The starting design is an antibody Fv modelled against the bacterial twitching motility protein PilT.

Target sequence: MRVLLDTHTFLWWISNDTRLSSRALEVISNGNNELLLSAASGWEIAIKVRLGRLQLPYEPERFIPEQLVINAIQSLPIKISHALHTYSLPIYHRDPFDRIIIAQAQLEGLPILTSDPQIAKYKVEIIW

Starting design: VH: EVQLVQSGAEVKKPGESLKISCKGSGYTFTQYYIGWVRQMPGKGLEWMGIIFAYSSFTRYSPSFQGQVTISADKSISTAYLQWSSLKASDTAMYYCARTRWLPFKGLIFDYWGQGTLVTVSS VL: QSVLTQPPSVSGAPGQRVTISCTGSSSNIAGGASVHWYQQLPGTAPKLLIYGNNKRPSGVPDRFSGSKSGTSASLAITGLQSEDEADYYCQSSDNKNYIQVFGGGTKLTVL

Backbone model:
């Protein structure tokens, strides 16, 4: 299956964090699944690194693509239709990166691999 | 059971080359960084640099860039620190440390080798 | 370049509380980077004591605690014991240059 990772799930996977559920580990470890990371997550990472809220071993432009290759994760570009679809989302929370990820999941028919209870409020399939 | 075992003490003369080793066991070597730390006699800890064991990507402290080479052989779970031409000022204890990346907390040195004493004198 | 500032020494009597400060700059602690602490007993390798400002690894007694505020961090040791006599180092990341920075170290003497 094709699965969209939220930003925290991606970071937890590539850092070997124990907060991943057993179900999430099964999905990510299954070589038959296609794992996707939104360009919105890349943007969120870049902002948080610059703000000092996220710390990487080296520059995000080198580190993140390296991790995508190592972990066989495909990038999911943002289309203008994804961005505009956020207008139609109910306002359960304000995180613009989450709202773009949710919009992409709805329009592309993707489940989201996330533990975030805010994302679970939306009409998307959640895996955790 | 995580262990980092370093090569034995070295006594060298100025101008000689040297390569010291750090062998990791009890964990998946390629999932972590190895950092090198110098401690001159009676002085504090100085970060020299890190290597990511999977890709061999290295980052050096500016004070050590061009002074040493950090490398790894992932097939034998071993990191190396080497000098092409030792100076008397290289006399120090050298530690390797397993370096764990925590996205919201940074890099930590969670397990340390026993150290390798390098003495450079004429 | 970036150096974390620690007092060179602190002392306390058995059973007392001592604190060790670690002060940084906008490129590290003041810029949001976490602070980590290491204990080096005489003649031994350093050991991770506190990470992420205030987290204890398994096996570290709860009389060791850490905190961070603004430009500085603090290591507190309560119920001071003679075996706590060691050198203590803080460490943080320089997110601008992607390097690691240690403090100069603090020698703790138990009186």
């Amino acid at each position: 299956m094709r699965v969209l990772l939220d930003t925290h799930t991606f970071l937890w996977w590539i850092s070997n964090d124990t907060r991943l559920s057993s179900r999430a580990l099964e999905v990510i470890s299954n070589g038959n699944n296609e794992l996707l990371l939104s360009a919105a997550s890349g943007w969120e990472i870049a902002i948080k690194v610059r703000l000092g809220r996220l710390q990487l071993p080296y520059e995000p432009e080198r580190f993140i693509p390296e991790q995508l290759v190592i972990n066989a994760i495909q990038s999911l570009p943002i289309k203008i239709s994804h961005a505009l679809h956020t207008y139609s989302l109910p306002i359960y929370h304000r995180d613009p990166f989450d709202r773009i990820i949710i919009a992409q999941a709805q329009l592309e028919g993707l489940p989201i691999l996330t533990s975030d209870p805010q994302i679970a409020k939306y009409k998307v399939e959640i895996i955790w | 059971e995580v262990q980092l075992v370093q090569s034995g003490a070295e006594v060298k003369k100025p101008g000689e080359s040297l390569k010291i080793s750090c062998k990791g066991s009890g964990y998946t070597f390629t999932q972590y960084y190895i950092g090198w730390v110098r401690q001159m006699p009676g002085k504090g800890l100085e970060w020299m640099g890190i290597i990511f064991a999977y890709s061999s990507f290295t980052r050096y402290s500016p004070s050590f860039q061009g002074q040493v080479t950090i490398s790894a052989d992932k097939s034998i779970s071993t990191a190396y620190l080497q000098w092409s031409s030792l100076k008397a000022s290289d006399t120090a204890m050298y530690y390797c440390a397993r370096t764990r990346w925590l996205p919201f907390k940074g890099l930590i040195f969670d397990y340390w080798g026993q150290g390798t004493l390098v003495t450079v004198s004429s | 370049q970036s150096v974390l500032t620690q007092p060179p020494s602190v002392s306390g009597a058995p059973g007392q509380r001592v604190t060790i400060s670690c002060t940084g700059s906008s490129s590290n602690i003041a810029g949001g980077a976490s602070v980590h602490w290491y204990q080096q007993l005489p003649g031994t390798a350093p050991k991770l004591l506190i990470y992420g400002n205030n987290k204890r690894p398994s096996g570290v007694p709860d009389r060791f605690s850490g905190s961070k505020s603004g430009t500085s961090a603090s290591l507190a040791i309560t119920g001071l014991q003679s075996e706590d006599e060691a050198d203590y180092y803080c460490q943080s990341s320089d997110n601008k240059n992607y390097i690691q920075v240690f403090g100069g170290g603090t020698k703790l003497t138990v009186l």

Numbering is sequential along each chain. Binder residues are marked HC (heavy chain) or LC (light chain), and unmarked residues belong to PilT. All structures and outcomes here are computed predictions rather than laboratory measurements.

In CDR-H3, HC W101 lies against I14, S15, L56, P57 and F63 and hydrogen-bonds to the Q55 backbone. HC P103 makes a backbone hydrogen bond with Q55, and HC F104 meets H8, L11 and L54. In CDR-H2, HC Y54 touches I70, HC S55 hydrogen-bonds to E66, HC F57 covers Y58 and R62, and HC R59 forms a salt bridge with E59. HC Y33 (CDR-H1) and LC Y98 (CDR-L3) both rest on P57 and Y58, the latter also reaching E59.

## Design 1

With HC Q31->S, HC W101->K and LC Y98->F, binding is predicted to be far looser than at the start. No reliable pose emerges. Losing the broad contact of the tryptophan is a plausible cause, but the mutations are not separated. The start remains the incumbent, or best design so far.

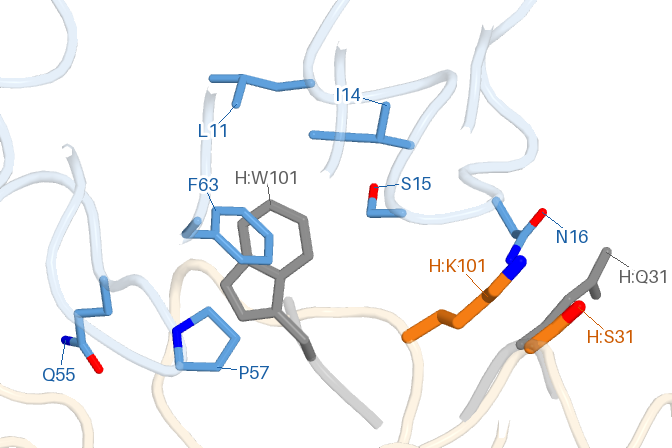
HC W101->K and HC Q31->S are overlaid on the earlier pose near I14, N16 and F63, with old side chains gray, new ones orange and target residues blue. Each close-up shows one of several predicted models, with close polar atoms joined by dashes; a bond that most other predictions lack is treated as absent in the text.

## Design 2

The pair HC F52->Y and LC Y98->F is computed to be favorable for binding. HC residue 52, in CDR-H2, only grazes the target with either ring. LC F98 gives up P57 but adds V49 and P60, nonpolar neighbors that may suit a ring without a hydroxyl. Both mutations enter the incumbent.

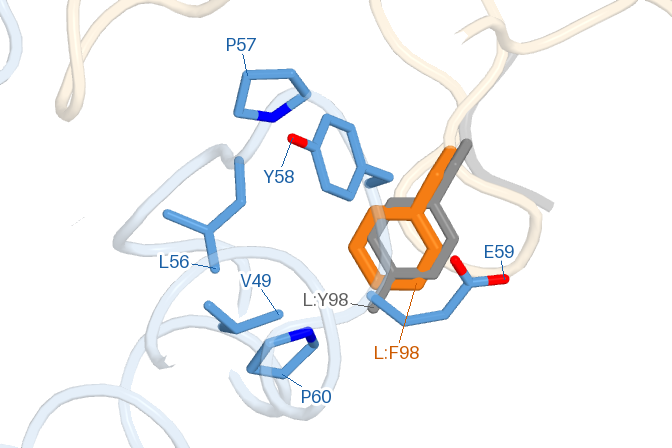
LC Y98->F is shown with V49, Y58, E59 and P60.

## Design 3

After HC W101->F and LC F98->L, predicted binding deteriorates sharply. HC F101 touches the same five residues as tryptophan but, lacking the indole NH, loses the hydrogen bond to Q55. The smaller LC L98 no longer reaches V49 or P60. Either loss could matter, and neither mutation is kept.

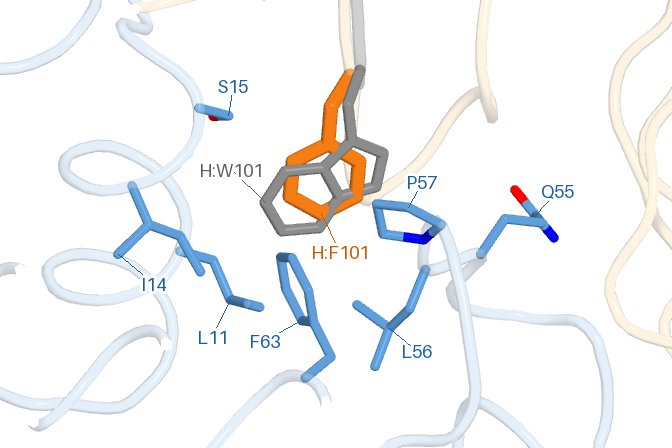
HC W101->F is shown with I14, Q55, P57 and F63.

## Design 4

Introduced together, HC R59->H, LC G31->N and LC F98->Y improve modelled binding. HC H59 exchanges the E59 salt bridge for contact with Y58 and a hydrogen bond to R62. Nearby, the HC T58 backbone also bonds to R62, and HC S55 and HC F57 reach I70, the latter leaving Y58. LC N31 in CDR-L1 stays peripheral and LC Y98 keeps the same partners, which suggests, without proving, that the gain comes from CDR-H2. All three mutations are carried forward.

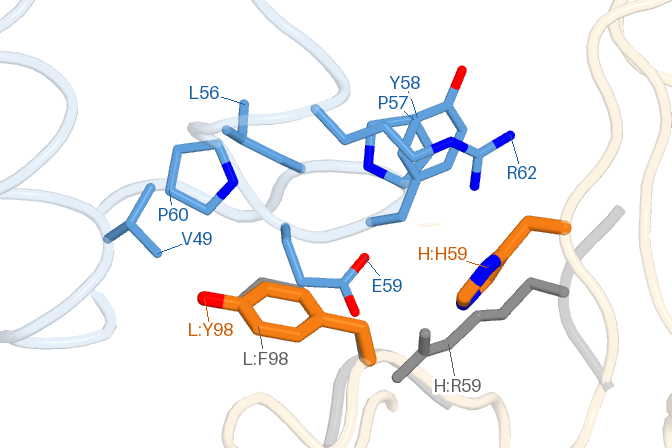
LC F98->Y and HC R59->H appear with V49, Y58, E59 and R62.

## Design 5

In terms of predicted binding, HC Q31->Y, HC Y33->F and LC Y98->N are a step backward from the incumbent. The two CDR-H1 positions retain their contacts, now N16 and P57 respectively. LC N98 loses V49 and P60, as leucine did, so spanning this patch may require a ring.

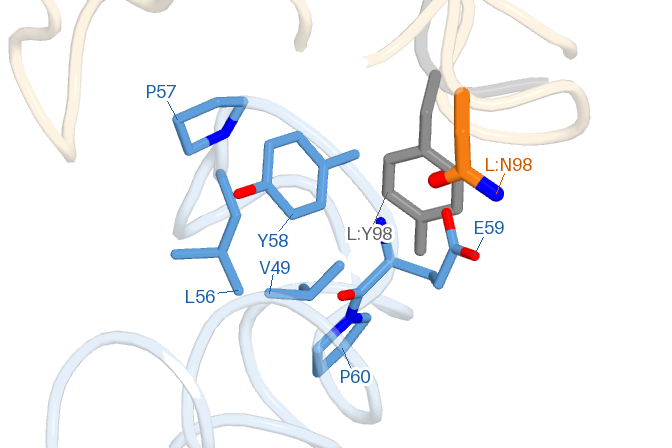
LC Y98->N is shown beside V49, Y58, E59 and P60.

## Design 6

Combining HC Y52->T, HC F104->M and HC L107->F is expected to give much looser binding. HC residue 52 trades its contact with I70 in the incumbent for a hydrogen bond to E66. In CDR-H3, HC M104 leaves H8 and L54 for R53, while HC F107 stays on P57. HC Q31 also loses N16. The new contacts apparently fail to repay the lost packing.

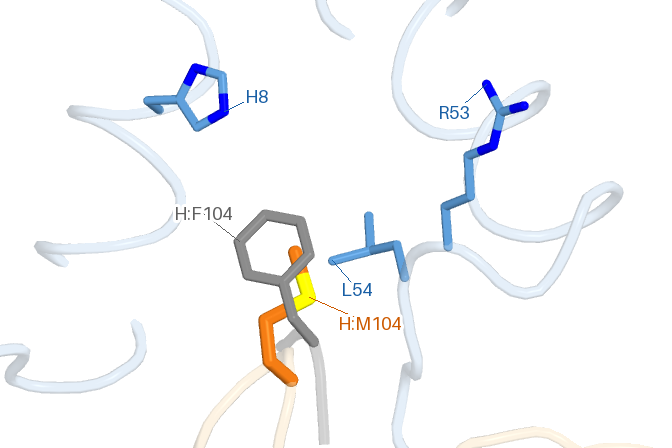
HC F104->M is shown with H8, R53 and L54.

## Design 7

HC Y52->M alone is computed to be unfavorable. Methionine gives up I70 and finds no stable partner, and HC Y33 loses P57. The rigid ring may help organize neighboring residues in a way that a flexible chain cannot.

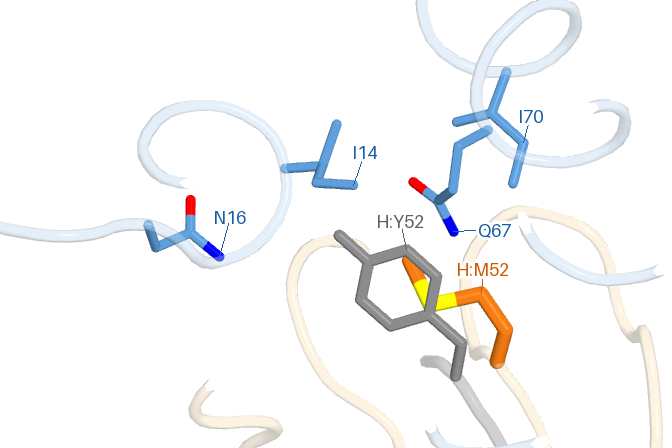
HC Y52->M is drawn near Q67 and I70.

## Design 8

Modelled binding falls steeply after HC Y33->M and LC A33->L. HC M33 still touches P57, and LC L33 in CDR-L1 reaches G52, where alanine only brushed Q55. However, HC S55 and HC F57 both lose I70, hinting that the binder settles differently.

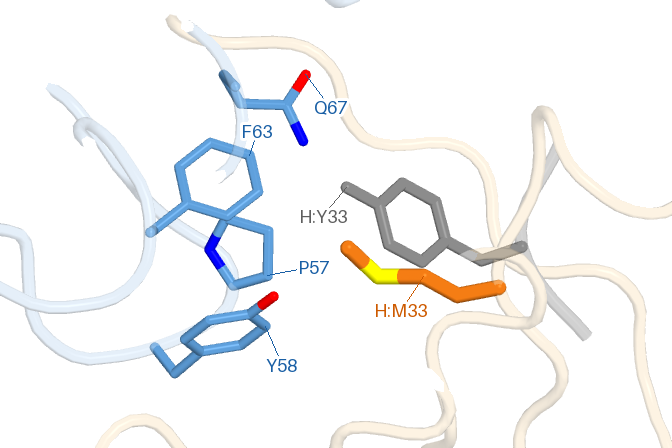
HC Y33->M is shown with P57, Y58, F63 and Q67.

## Design 9

Introduced alone, HC W101->T is a major setback for predicted binding. The variant cannot be placed with confidence. Threonine is presumably too short to fill the space between I14, P57 and F63 or to reach the Q55 backbone.

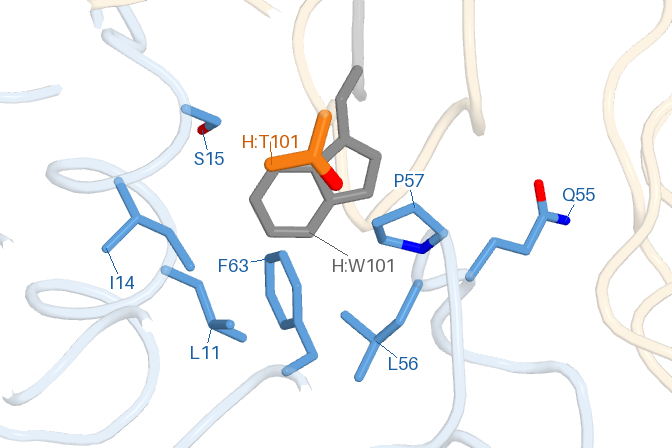
HC W101->T is shown among I14, Q55, P57 and F63.

## Design 10

For computed binding, HC S55->W with HC H59->E is a large step backward, and no dependable pose results. Tryptophan may crowd I70, where serine fitted, while glutamate removes the ring on Y58 and could repel E59. Both explanations remain conjecture.

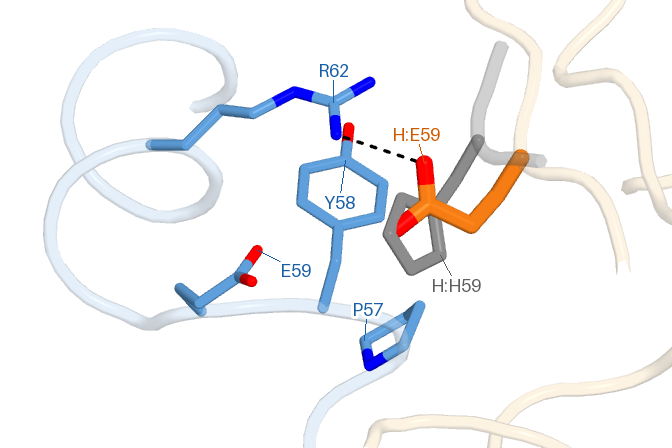
HC H59->E is drawn with Y58, E59 and R62.

## Design 11

HC W101->K with LC Y98->F is predicted to bind far more loosely than the incumbent, again without a trustworthy pose. Because LC F98 is accommodated in design 2, suspicion falls on placing a charged lysine against a largely nonpolar surface.

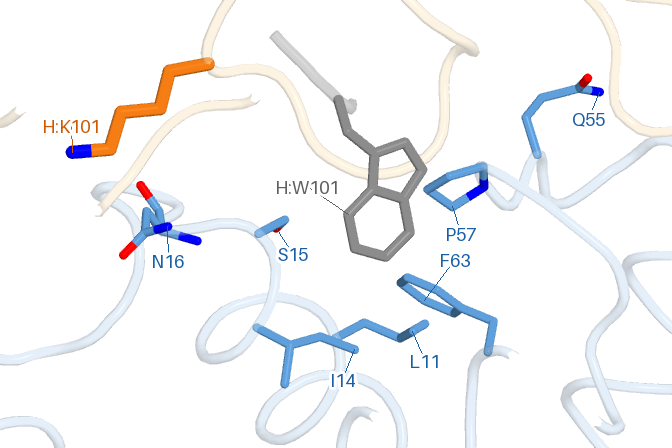
HC W101->K is overlaid on the earlier pose near I14, S15, P57 and F63.

## Design 12

HC P103->S is modelled as strongly unfavorable. The backbone hydrogen bond with Q55 survives, but contact with S15 disappears. Proline probably contributes both its nonpolar ring and a restricted backbone that holds CDR-H3 in shape.

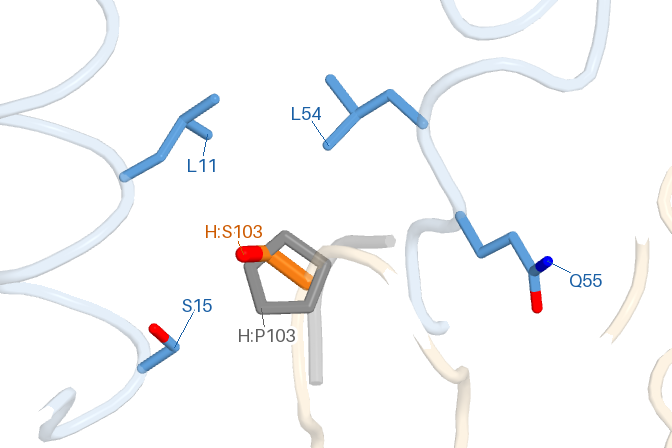
HC P103->S is shown with L11, S15, L54 and Q55.

## Design 13

After HC F57->N, HC L102->P and LC A33->S, expected binding deteriorates greatly. HC N57 hydrogen-bonds to E66 but loses the nonpolar contact with I70. The other two positions only skim Q55 before and after, although a new proline could distort CDR-H3, where HC L107 loses P57.

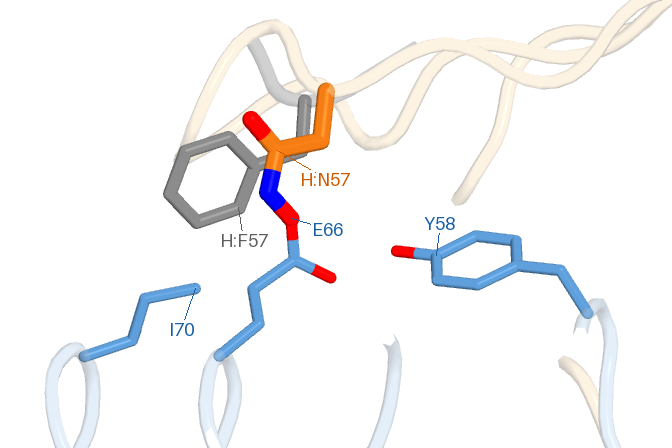
HC F57->N is shown beside Y58, E66 and I70.

## Design 14

On its own, HC W101->K is a severe setback for predicted binding. Lysine retains I14 and S15 and hydrogen-bonds to the I14 backbone, but abandons L56, P57, F63 and the bond to Q55. A narrow, charged chain seems unable to replace the broad indole. Design 4 is still the incumbent.

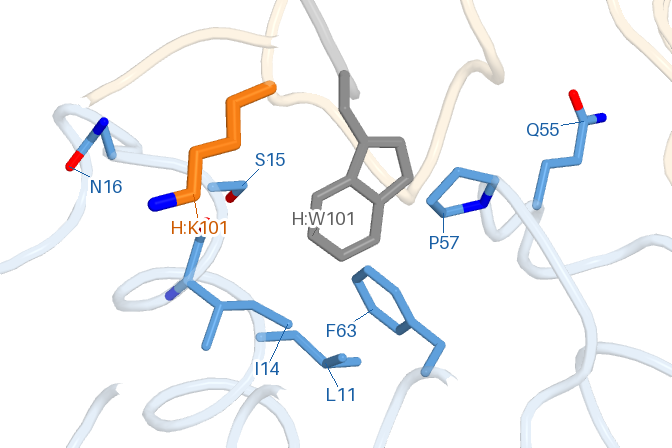
HC W101->K appears with I14, S15, Q55, P57 and F63.

## Design 15

In terms of predicted binding, LC Y98->F is an improvement over the incumbent and is kept. Both rings contact V49, Y58, E59 and P60, and LC N95 loses a hydrogen bond to Q55, so the contacts do not explain the gain. One possibility is that the tyrosine hydroxyl is costly to bury here.

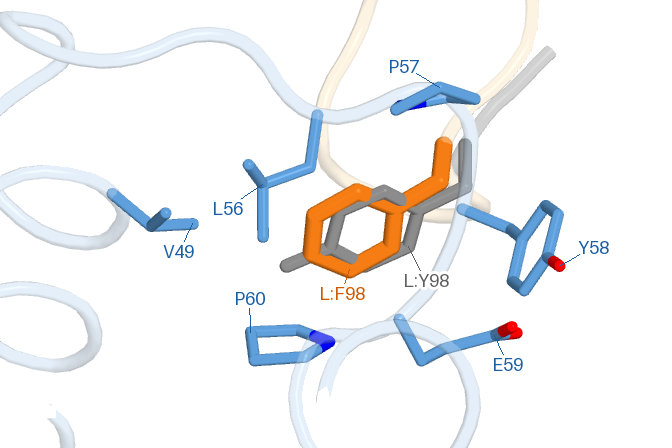
LC Y98->F is drawn against V49, Y58, E59 and P60.

## Design 16

With HC Y33->D and HC S55->A, binding is expected to be far looser, and the incumbent stands. HC A55 keeps I70, whereas HC D33 loses P57 and has no lasting contact. A short, charged side chain is probably a poor substitute for a ring against proline, though its effect is not isolated.

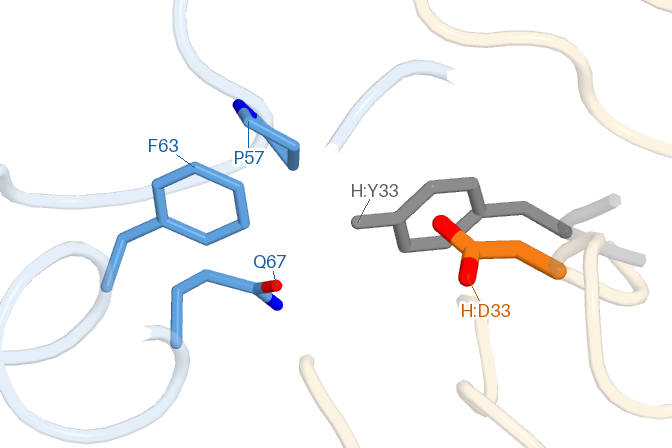
HC Y33->D is shown near P57, F63 and Q67.

## What the predictions favor

Design 15 is the best overall and is predicted to bind far better than the start. It carries HC F52->Y, HC R59->H, LC G31->N and LC Y98->F.

Final design: VH: EVQLVQSGAEVKKPGESLKISCKGSGYTFTQYYIGWVRQMPGKGLEWMGIIYAYSSFTHYSPSFQGQVTISADKSISTAYLQWSSLKASDTAMYYCARTRWLPFKGLIFDYWGQGTLVTVSS VL: QSVLTQPPSVSGAPGQRVTISCTGSSSNIANGASVHWYQQLPGTAPKLLIYGNNKRPSGVPDRFSGSKSGTSASLAITGLQSEDEADYYCQSSDNKNFIQVFGGGTKLTVL

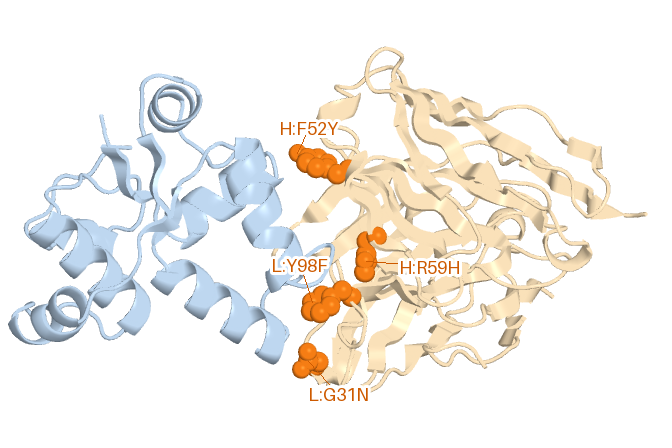
The final complex is shown with PilT pale blue, the binder pale orange and side chains that differ from the start as orange spheres.

The predictions most clearly favor tryptophan at HC 101 and proline at HC 103, which together cover the surface around S15 and P57 and bond to the Q55 backbone. Single mutations also support tyrosine over methionine at HC 52, beside I70, and phenylalanine over tyrosine at LC 98, between V49 and P60. Evidence from combined mutations is less direct, but points to aromatic rings at HC 33, HC 57 and HC 104, histidine at HC 59 and a small residue at HC 55. The changes to avoid, on these predictions, are those that replace interface rings with small, flexible or charged side chains, even when the replacement offers a new hydrogen bond.